Nanobody designs against the antitoxin TumA

The nanobody covers a mostly helical surface of TumA, a bacterial antitoxin. Nonpolar and aromatic side chains run along this face, with acidic ones at its edges.

Target sequence: MRKQTIQYTSPLDALVAVAKRLSVYEQEQKMDSEEFFDKYNRGLLADDARFIEWANDYRHYLALHQELEQRLN

Starting nanobody: QVQLQESGGGLVQAGGSLRLSCAASGTLLILYNVGWYRQAPGKEREFVATITVFGRTYYADSVKGRFTISRDNAKNTVYLQMNSLKPEDTAVYYCAVYSPGYRRATEDNAYWGQGTQVTVSS

In silico complex, binder last:
């Protein structure tokens, strides 16, 4: 018996999950995601697999935010 | 329509505490950065505190260690706990709601509440 059911996550649930990951990155790196993303896109950061994950999560967050904001408007 | 209602202001003696609330309708605060600003008579509005969508908090130097911003997404409300109040904290306090991507609220990028008066007597 499975202990959890695989479910489709609503955009709000996905946004919350991604925001929590972004919070962890920010705490670990002592940098807000906006500053990070600007530096990342300018090539000003070292090569690090965690920065790739952070950047992908930030892009994902922005897309989810835009979708939800449009639905609420 | 996004609307913000501040509450919790009042008269308090120096050294006292107040908790301000900013309740939103017409949107979900989880989507936005929320800040507190204040304006004393004859002065420009100044930054007090912000909490980002990712949970980072920032404070003006004048309030660090005394004020705490927090959010309760289930109540769609942001709070400002103000401890060790001083007469110079006297002002109208405003909450402001603004999109991720901006560091500070402005008249052009934010929804603003109407304000709540905080008066700290000596």

Numbering is sequential along each chain and follows no antibody scheme. All structures and binding effects here are computed, and none has been measured. Each design makes replacements in the template, the best design so far, and is compared with it.

With Gly101→Leu + Tyr102→Trp, predicted affinity decreases. In the template, the backbone of Gly101 in CDR3 hydrogen-bonds to TumA Glu34, which Tyr102 only grazes. The variant cannot be placed reliably on the target, so contacts do not reveal which larger side chain is responsible.

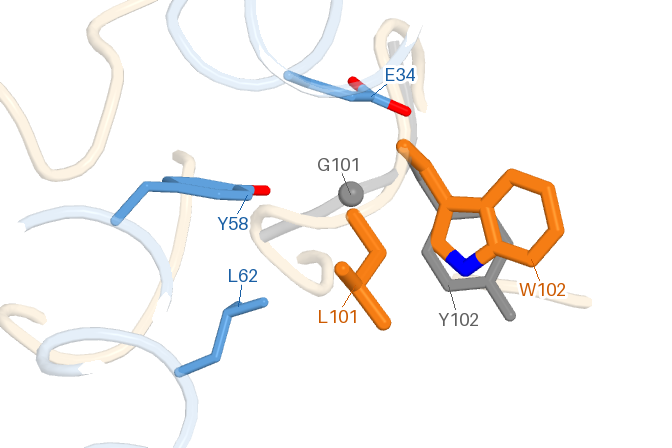
Gly101→Leu + Tyr102→Trp near TumA Glu34, Tyr58 and Leu62, with old side chains gray, new ones orange and target residues blue. These views use one predicted model apiece and draw its polar contacts as dashes; some don't hold up in repeat predictions, and the text doesn't count them.

Arg56→His + Tyr102→Trp is predicted to bind much worse. Arg56 in CDR2 lies against TumA Glu26 and Asp32 and hydrogen-bonds to the Glu26 backbone. Histidine is shorter and mostly uncharged, which may suit this acidic patch poorly, but the pose is uncertain and Trp102 could also contribute.

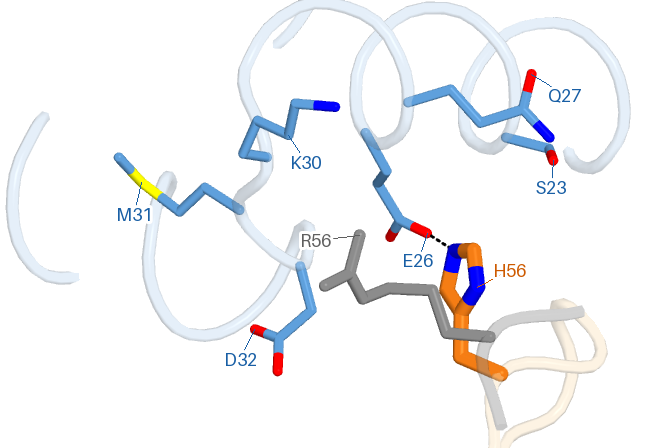
Arg56→His near TumA Glu26, Lys30, Met31 and Asp32.

Leu31→Gly + Tyr58→His is predicted to destabilize the complex greatly. Leu31 in CDR1 rests on TumA Leu15, His65 and Leu68, while the binder's Tyr58 in CDR2 hydrogen-bonds to TumA Asp32. Glycine removes a nonpolar side chain and histidine shortens a polar one; no dependable pose emerges for the pair.

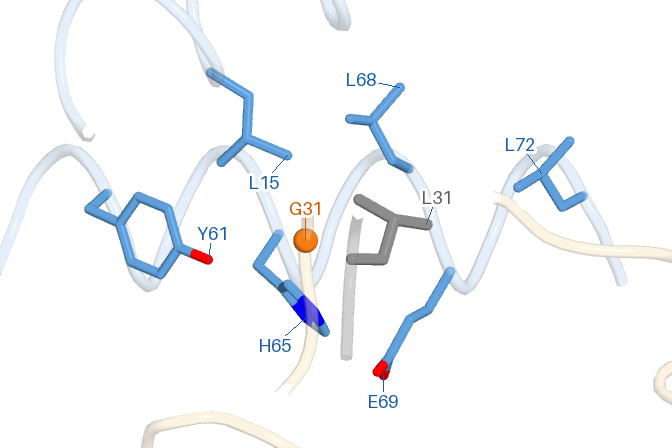
Leu31→Gly near TumA Leu15, His65 and Leu68.

For Tyr58→His alone, the predicted effect is positive, and this design becomes the template. His58 keeps the hydrogen bond to TumA Asp32 and also lies against it. The binder's Arg56 gains a salt bridge to the same aspartate, though Leu31 loses touch with TumA Leu15. The smaller ring may let both CDR2 residues settle around the acid. This result points to Gly31 as the likely cause of the previous loss.

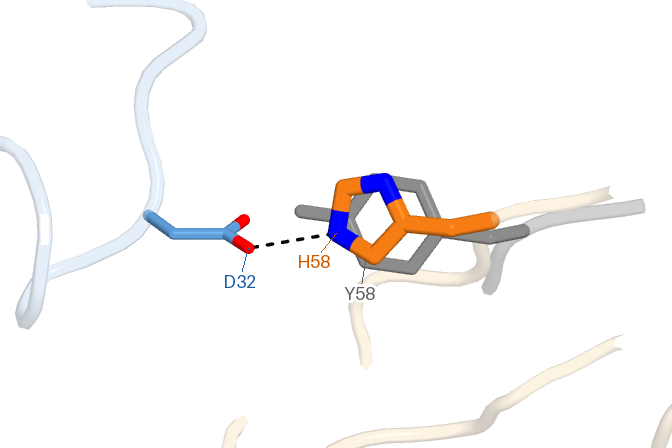
The binder's Tyr58→His beside TumA Asp32.

Leu28→Met + Phe54→Leu lowers predicted affinity sharply. Leu28 in CDR1 only brushes TumA Leu12 in this template, whereas Phe54 in CDR2 nestles among TumA Ala19, Leu22, Glu26, Ser33, Tyr58 and Tyr61, with its backbone hydrogen-bonded to Ser23. Leucine may fill that pocket less well than a flat ring, but the variant has no reliable pose and the replacements are not separated.

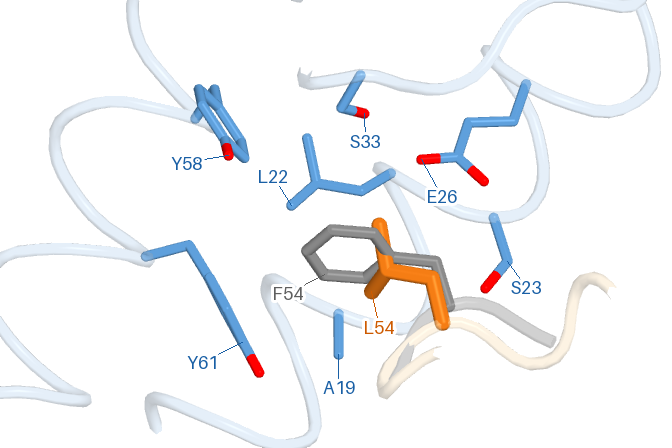
Phe54→Leu among TumA Ala19, Leu22, Tyr58 and Tyr61.

Tyr111→Gln leaves predicted affinity about level, and the template stays. This CDR3 tyrosine just reaches TumA Asn73, and glutamine makes no lasting contact, as fits a position on the fringe.

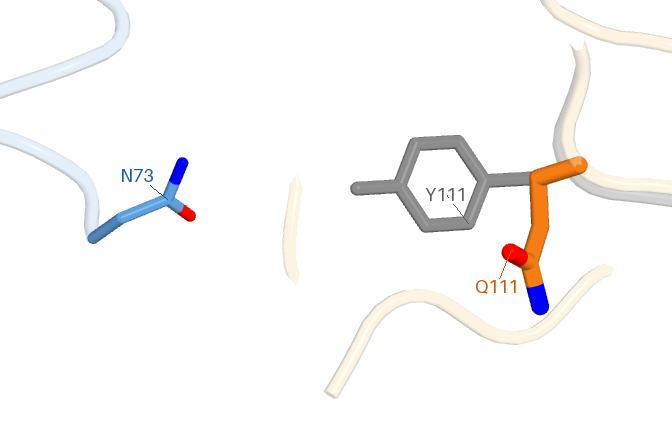
Tyr111→Gln near TumA Asn73.

Phe54→Trp + Tyr102→Thr is far inferior by the computed score. Tyr102 has no stable contact to lose here, while Phe54 occupies the pocket by TumA Ala19 and Tyr61. Tryptophan's double ring may be too bulky for it, although no trustworthy pose confirms this.

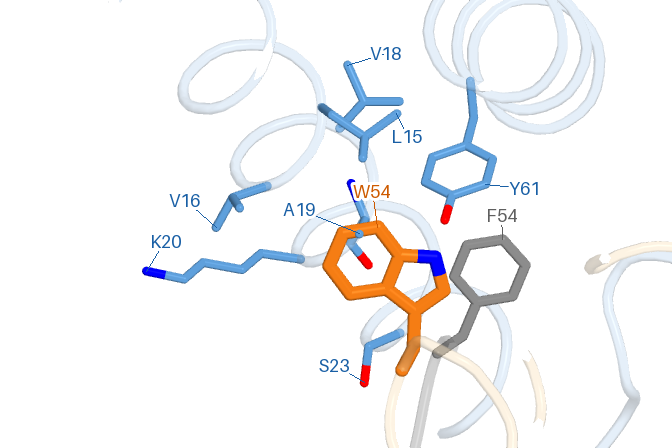
Phe54→Trp laid onto the template's pose, near TumA Leu15, Ala19, Ser23 and Tyr61.

Thr52→Asn + Gly101→Lys is predicted to stabilize the complex, and both replacements are carried forward. Thr52 in CDR2 only skims TumA Glu26 and Asp32, whereas the longer asparagine hydrogen-bonds to Glu26. Lys101 gives up glycine's backbone bond to TumA Glu34 and lightly touches Glu34, Tyr58 and Leu62. The binder's Leu28, Leu31 and Phe54 also gain contact with TumA Leu72, Leu15 and Ser23, respectively. The new hydrogen bond and the positive charge could both help, but neither is tested alone.

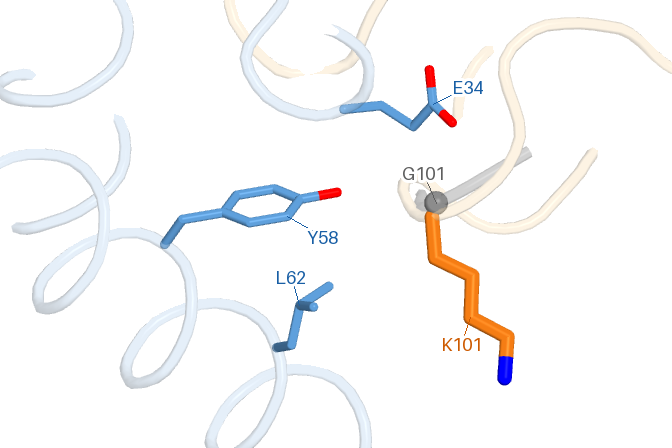
Gly101→Lys near TumA Glu34, Tyr58 and Leu62.

The predicted effect of Phe54→Trp + Tyr102→Leu is strongly negative. Phe54 is again deep in its pocket, Tyr102 is marginal at TumA Glu34, and the variant's placement is unresolved. A large loss with different partners at position 102 strengthens the suspicion that Trp54 does not fit.

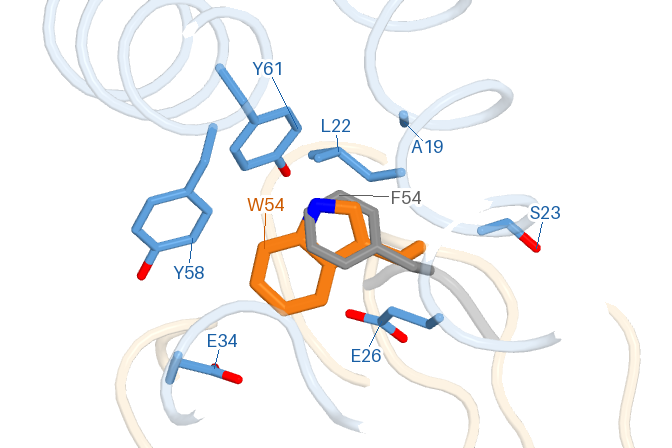
Phe54→Trp among TumA Ala19, Leu22, Tyr58 and Tyr61.

Pro100→Gly is predicted to bind worse. Pro100 in CDR3 sits against TumA Tyr61 and His65, and its backbone hydrogen-bonds to TumA Tyr58. Glycine loses that bond and retains only glancing contacts. CDR1 shifts too, with Leu28 moving from TumA Leu72 to Leu12 and new contacts forming at Tyr61 and His65. These apparently do not make up for proline's nonpolar ring and its stiffening of the loop.

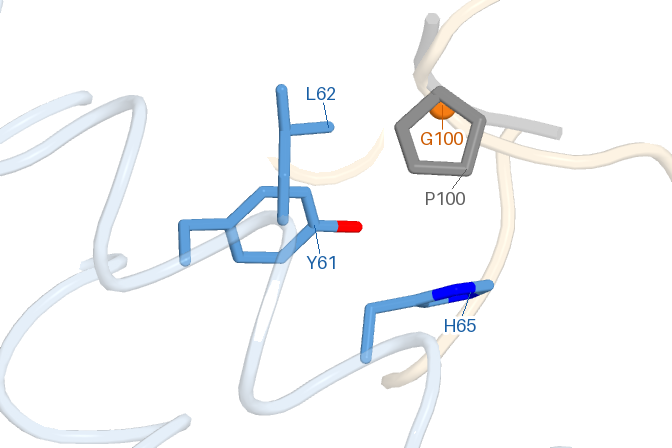
Pro100→Gly near TumA Tyr61, Leu62 and His65.

With Ser99→Arg, predicted affinity increases, and the arginine joins the template. Ser99 in CDR3 has no consistent contact with the target. Arginine reaches TumA Glu69, lies along it and forms a salt bridge, so its length and charge probably explain the gain.

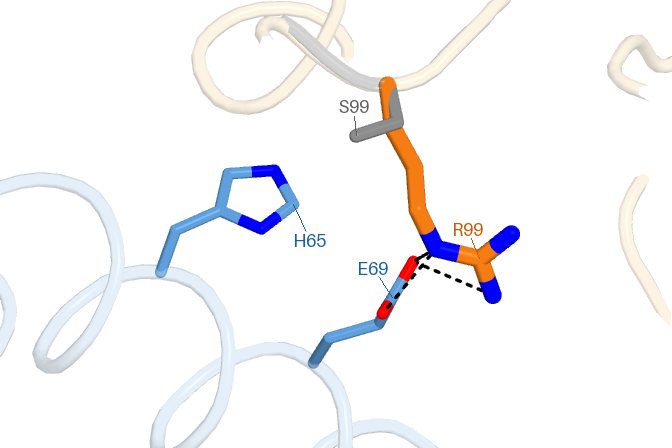
Ser99→Arg near TumA His65 and Glu69.

Leu31→Ile + Tyr102→Asp is superior by the computed score, and both are kept. Ile31 preserves leucine's contacts with TumA Leu15 and His65, including the backbone hydrogen bond to His65, and trades Leu68 for Glu69. Asp102 loses tyrosine's faint contact with TumA Glu34. Meanwhile the binder's Arg99 settles against TumA His65, and Lys101 against Leu62. The loops may seat more snugly, but the credit cannot be divided.

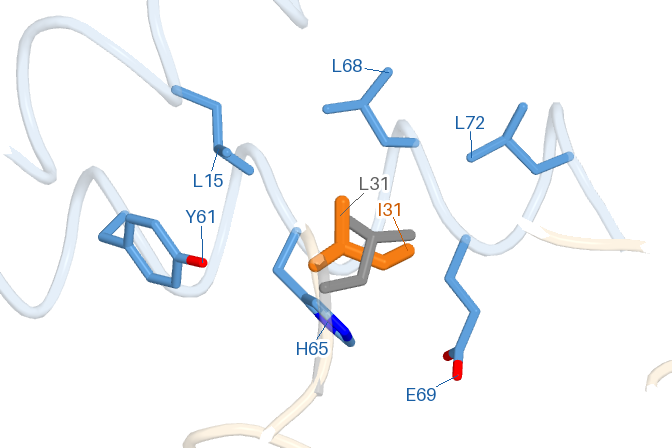
Leu31→Ile among TumA Leu15, His65, Leu68 and Glu69.

Tyr32→Leu is predicted to destabilize the complex. The binder's Tyr32 in CDR1 leans on TumA Glu69 and hydrogen-bonds to it; leucine has no hydroxyl and holds no contact. Ile31 slips from TumA His65 and Glu69 toward Leu68, and Arg99 leaves His65, suggesting that the tyrosine also steadies its neighbors.

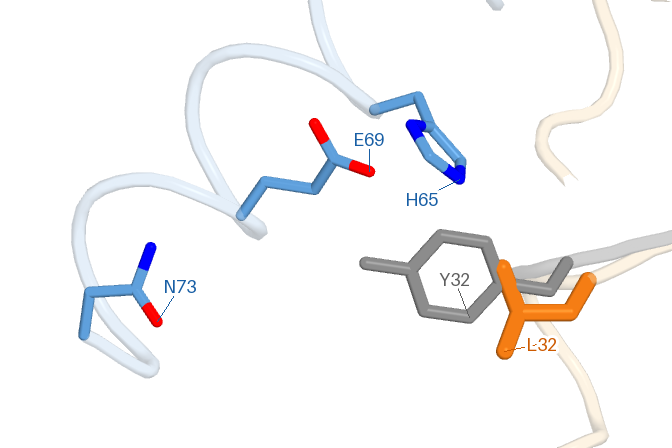
The binder's Tyr32→Leu near TumA His65 and Glu69.

Ile31→Val is predicted to bind much worse. Valine still meets TumA Leu15 and keeps the backbone bond to His65, but no longer fits closely against His65 or Glu69. The binder's Leu28 and Tyr32 lose their packing with TumA Leu72 and Glu69, although Asn52 gains a hydrogen bond to TumA Asp32. Just one carbon shorter, valine seems too small to keep CDR1 seated.

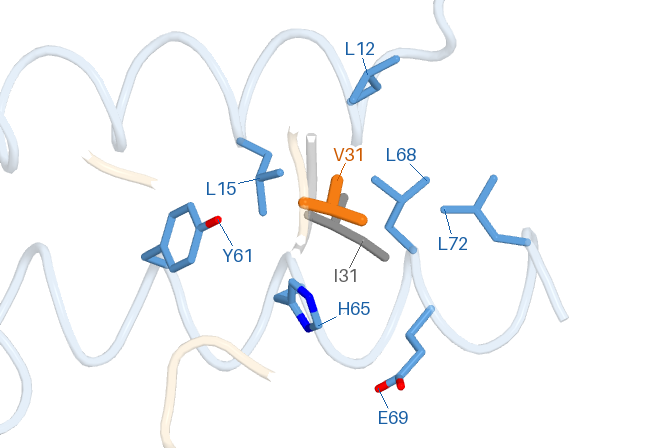
Ile31→Val among TumA Leu15, His65, Glu69 and Leu72.

The predicted effect of Lys101→Tyr is about neutral, so lysine stays. Either side chain rests on TumA Leu62. The binder's Pro100 gains contact with Leu62, and Tyr32 takes over from Arg99 against TumA His65. A positive charge therefore appears unnecessary at position 101.

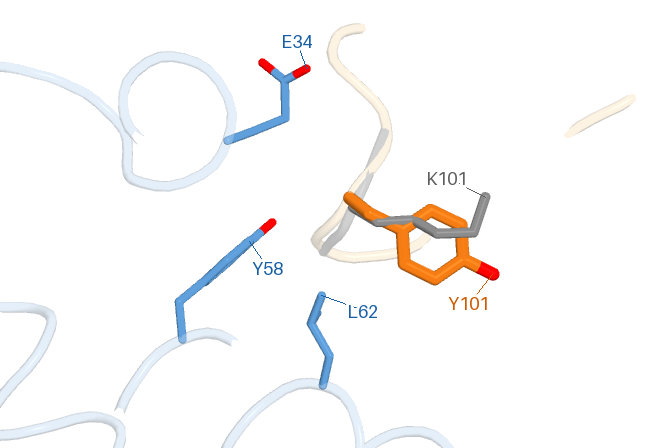
Lys101→Tyr near TumA Glu34, Tyr58 and Leu62.

With Pro100→Asp, predicted affinity decreases steeply. Aspartate still touches TumA Tyr61 but loses His65 and the backbone bond to TumA Tyr58. The binder's Tyr32 and Lys101 loosen from TumA Glu69 and Leu62, and Arg103 loses its salt bridge to TumA Glu34. As with glycine, the loop probably misses proline's shape, and a negative charge on this acidic face may add to the cost.

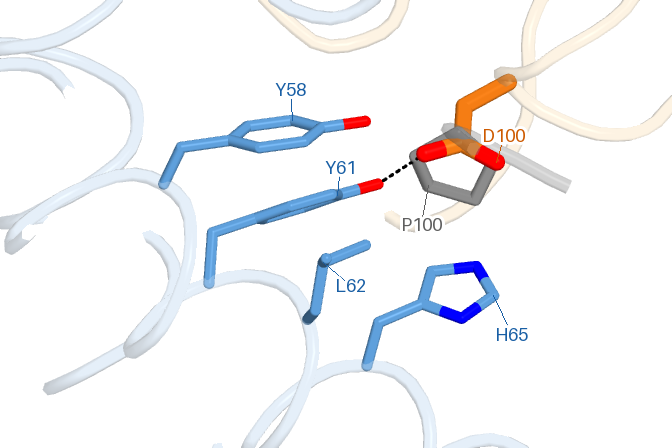
Pro100→Asp near TumA Tyr58, Tyr61, Leu62 and His65.

The best design overall carries Leu31→Ile + Thr52→Asn + Tyr58→His + Ser99→Arg + Gly101→Lys + Tyr102→Asp. It is predicted to bind far better than the starting nanobody, with a confidently modelled interface.

Best sequence: QVQLQESGGGLVQAGGSLRLSCAASGTLLIIYNVGWYRQAPGKEREFVATINVFGRTHYADSVKGRFTISRDNAKNTVYLQMNSLKPEDTAVYYCAVYRPKDRRATEDNAYWGQGTQVTVSS

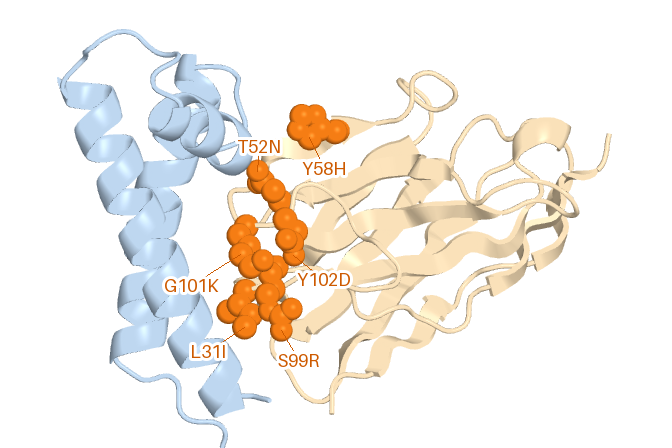
The whole final complex, with TumA pale blue, the nanobody pale orange and side chains that differ from the start as orange spheres.

The predictions favor a closely fitted nonpolar core on the binder. It consists of Phe54 in the pocket by TumA Ala19, Leu22 and Tyr61, isoleucine or leucine at 31 against TumA Leu15 and His65, and Pro100 against TumA Tyr61 and His65. Around it they favor hydrogen-bond donors and positive charges facing TumA's acids: Asn52 at Glu26, Arg56 and His58 at Asp32, Tyr32 and Arg99 at Glu69, and Arg103 at Glu34. Binder position 101 accepts lysine or tyrosine, while 102 and 111 make little direct contact.

The predictions argue against shrinking the binder's residue 31, giving up Pro100 or making Tyr32 purely nonpolar. Replacing Phe54 or Arg56 also looks risky, though that evidence comes only from paired replacements.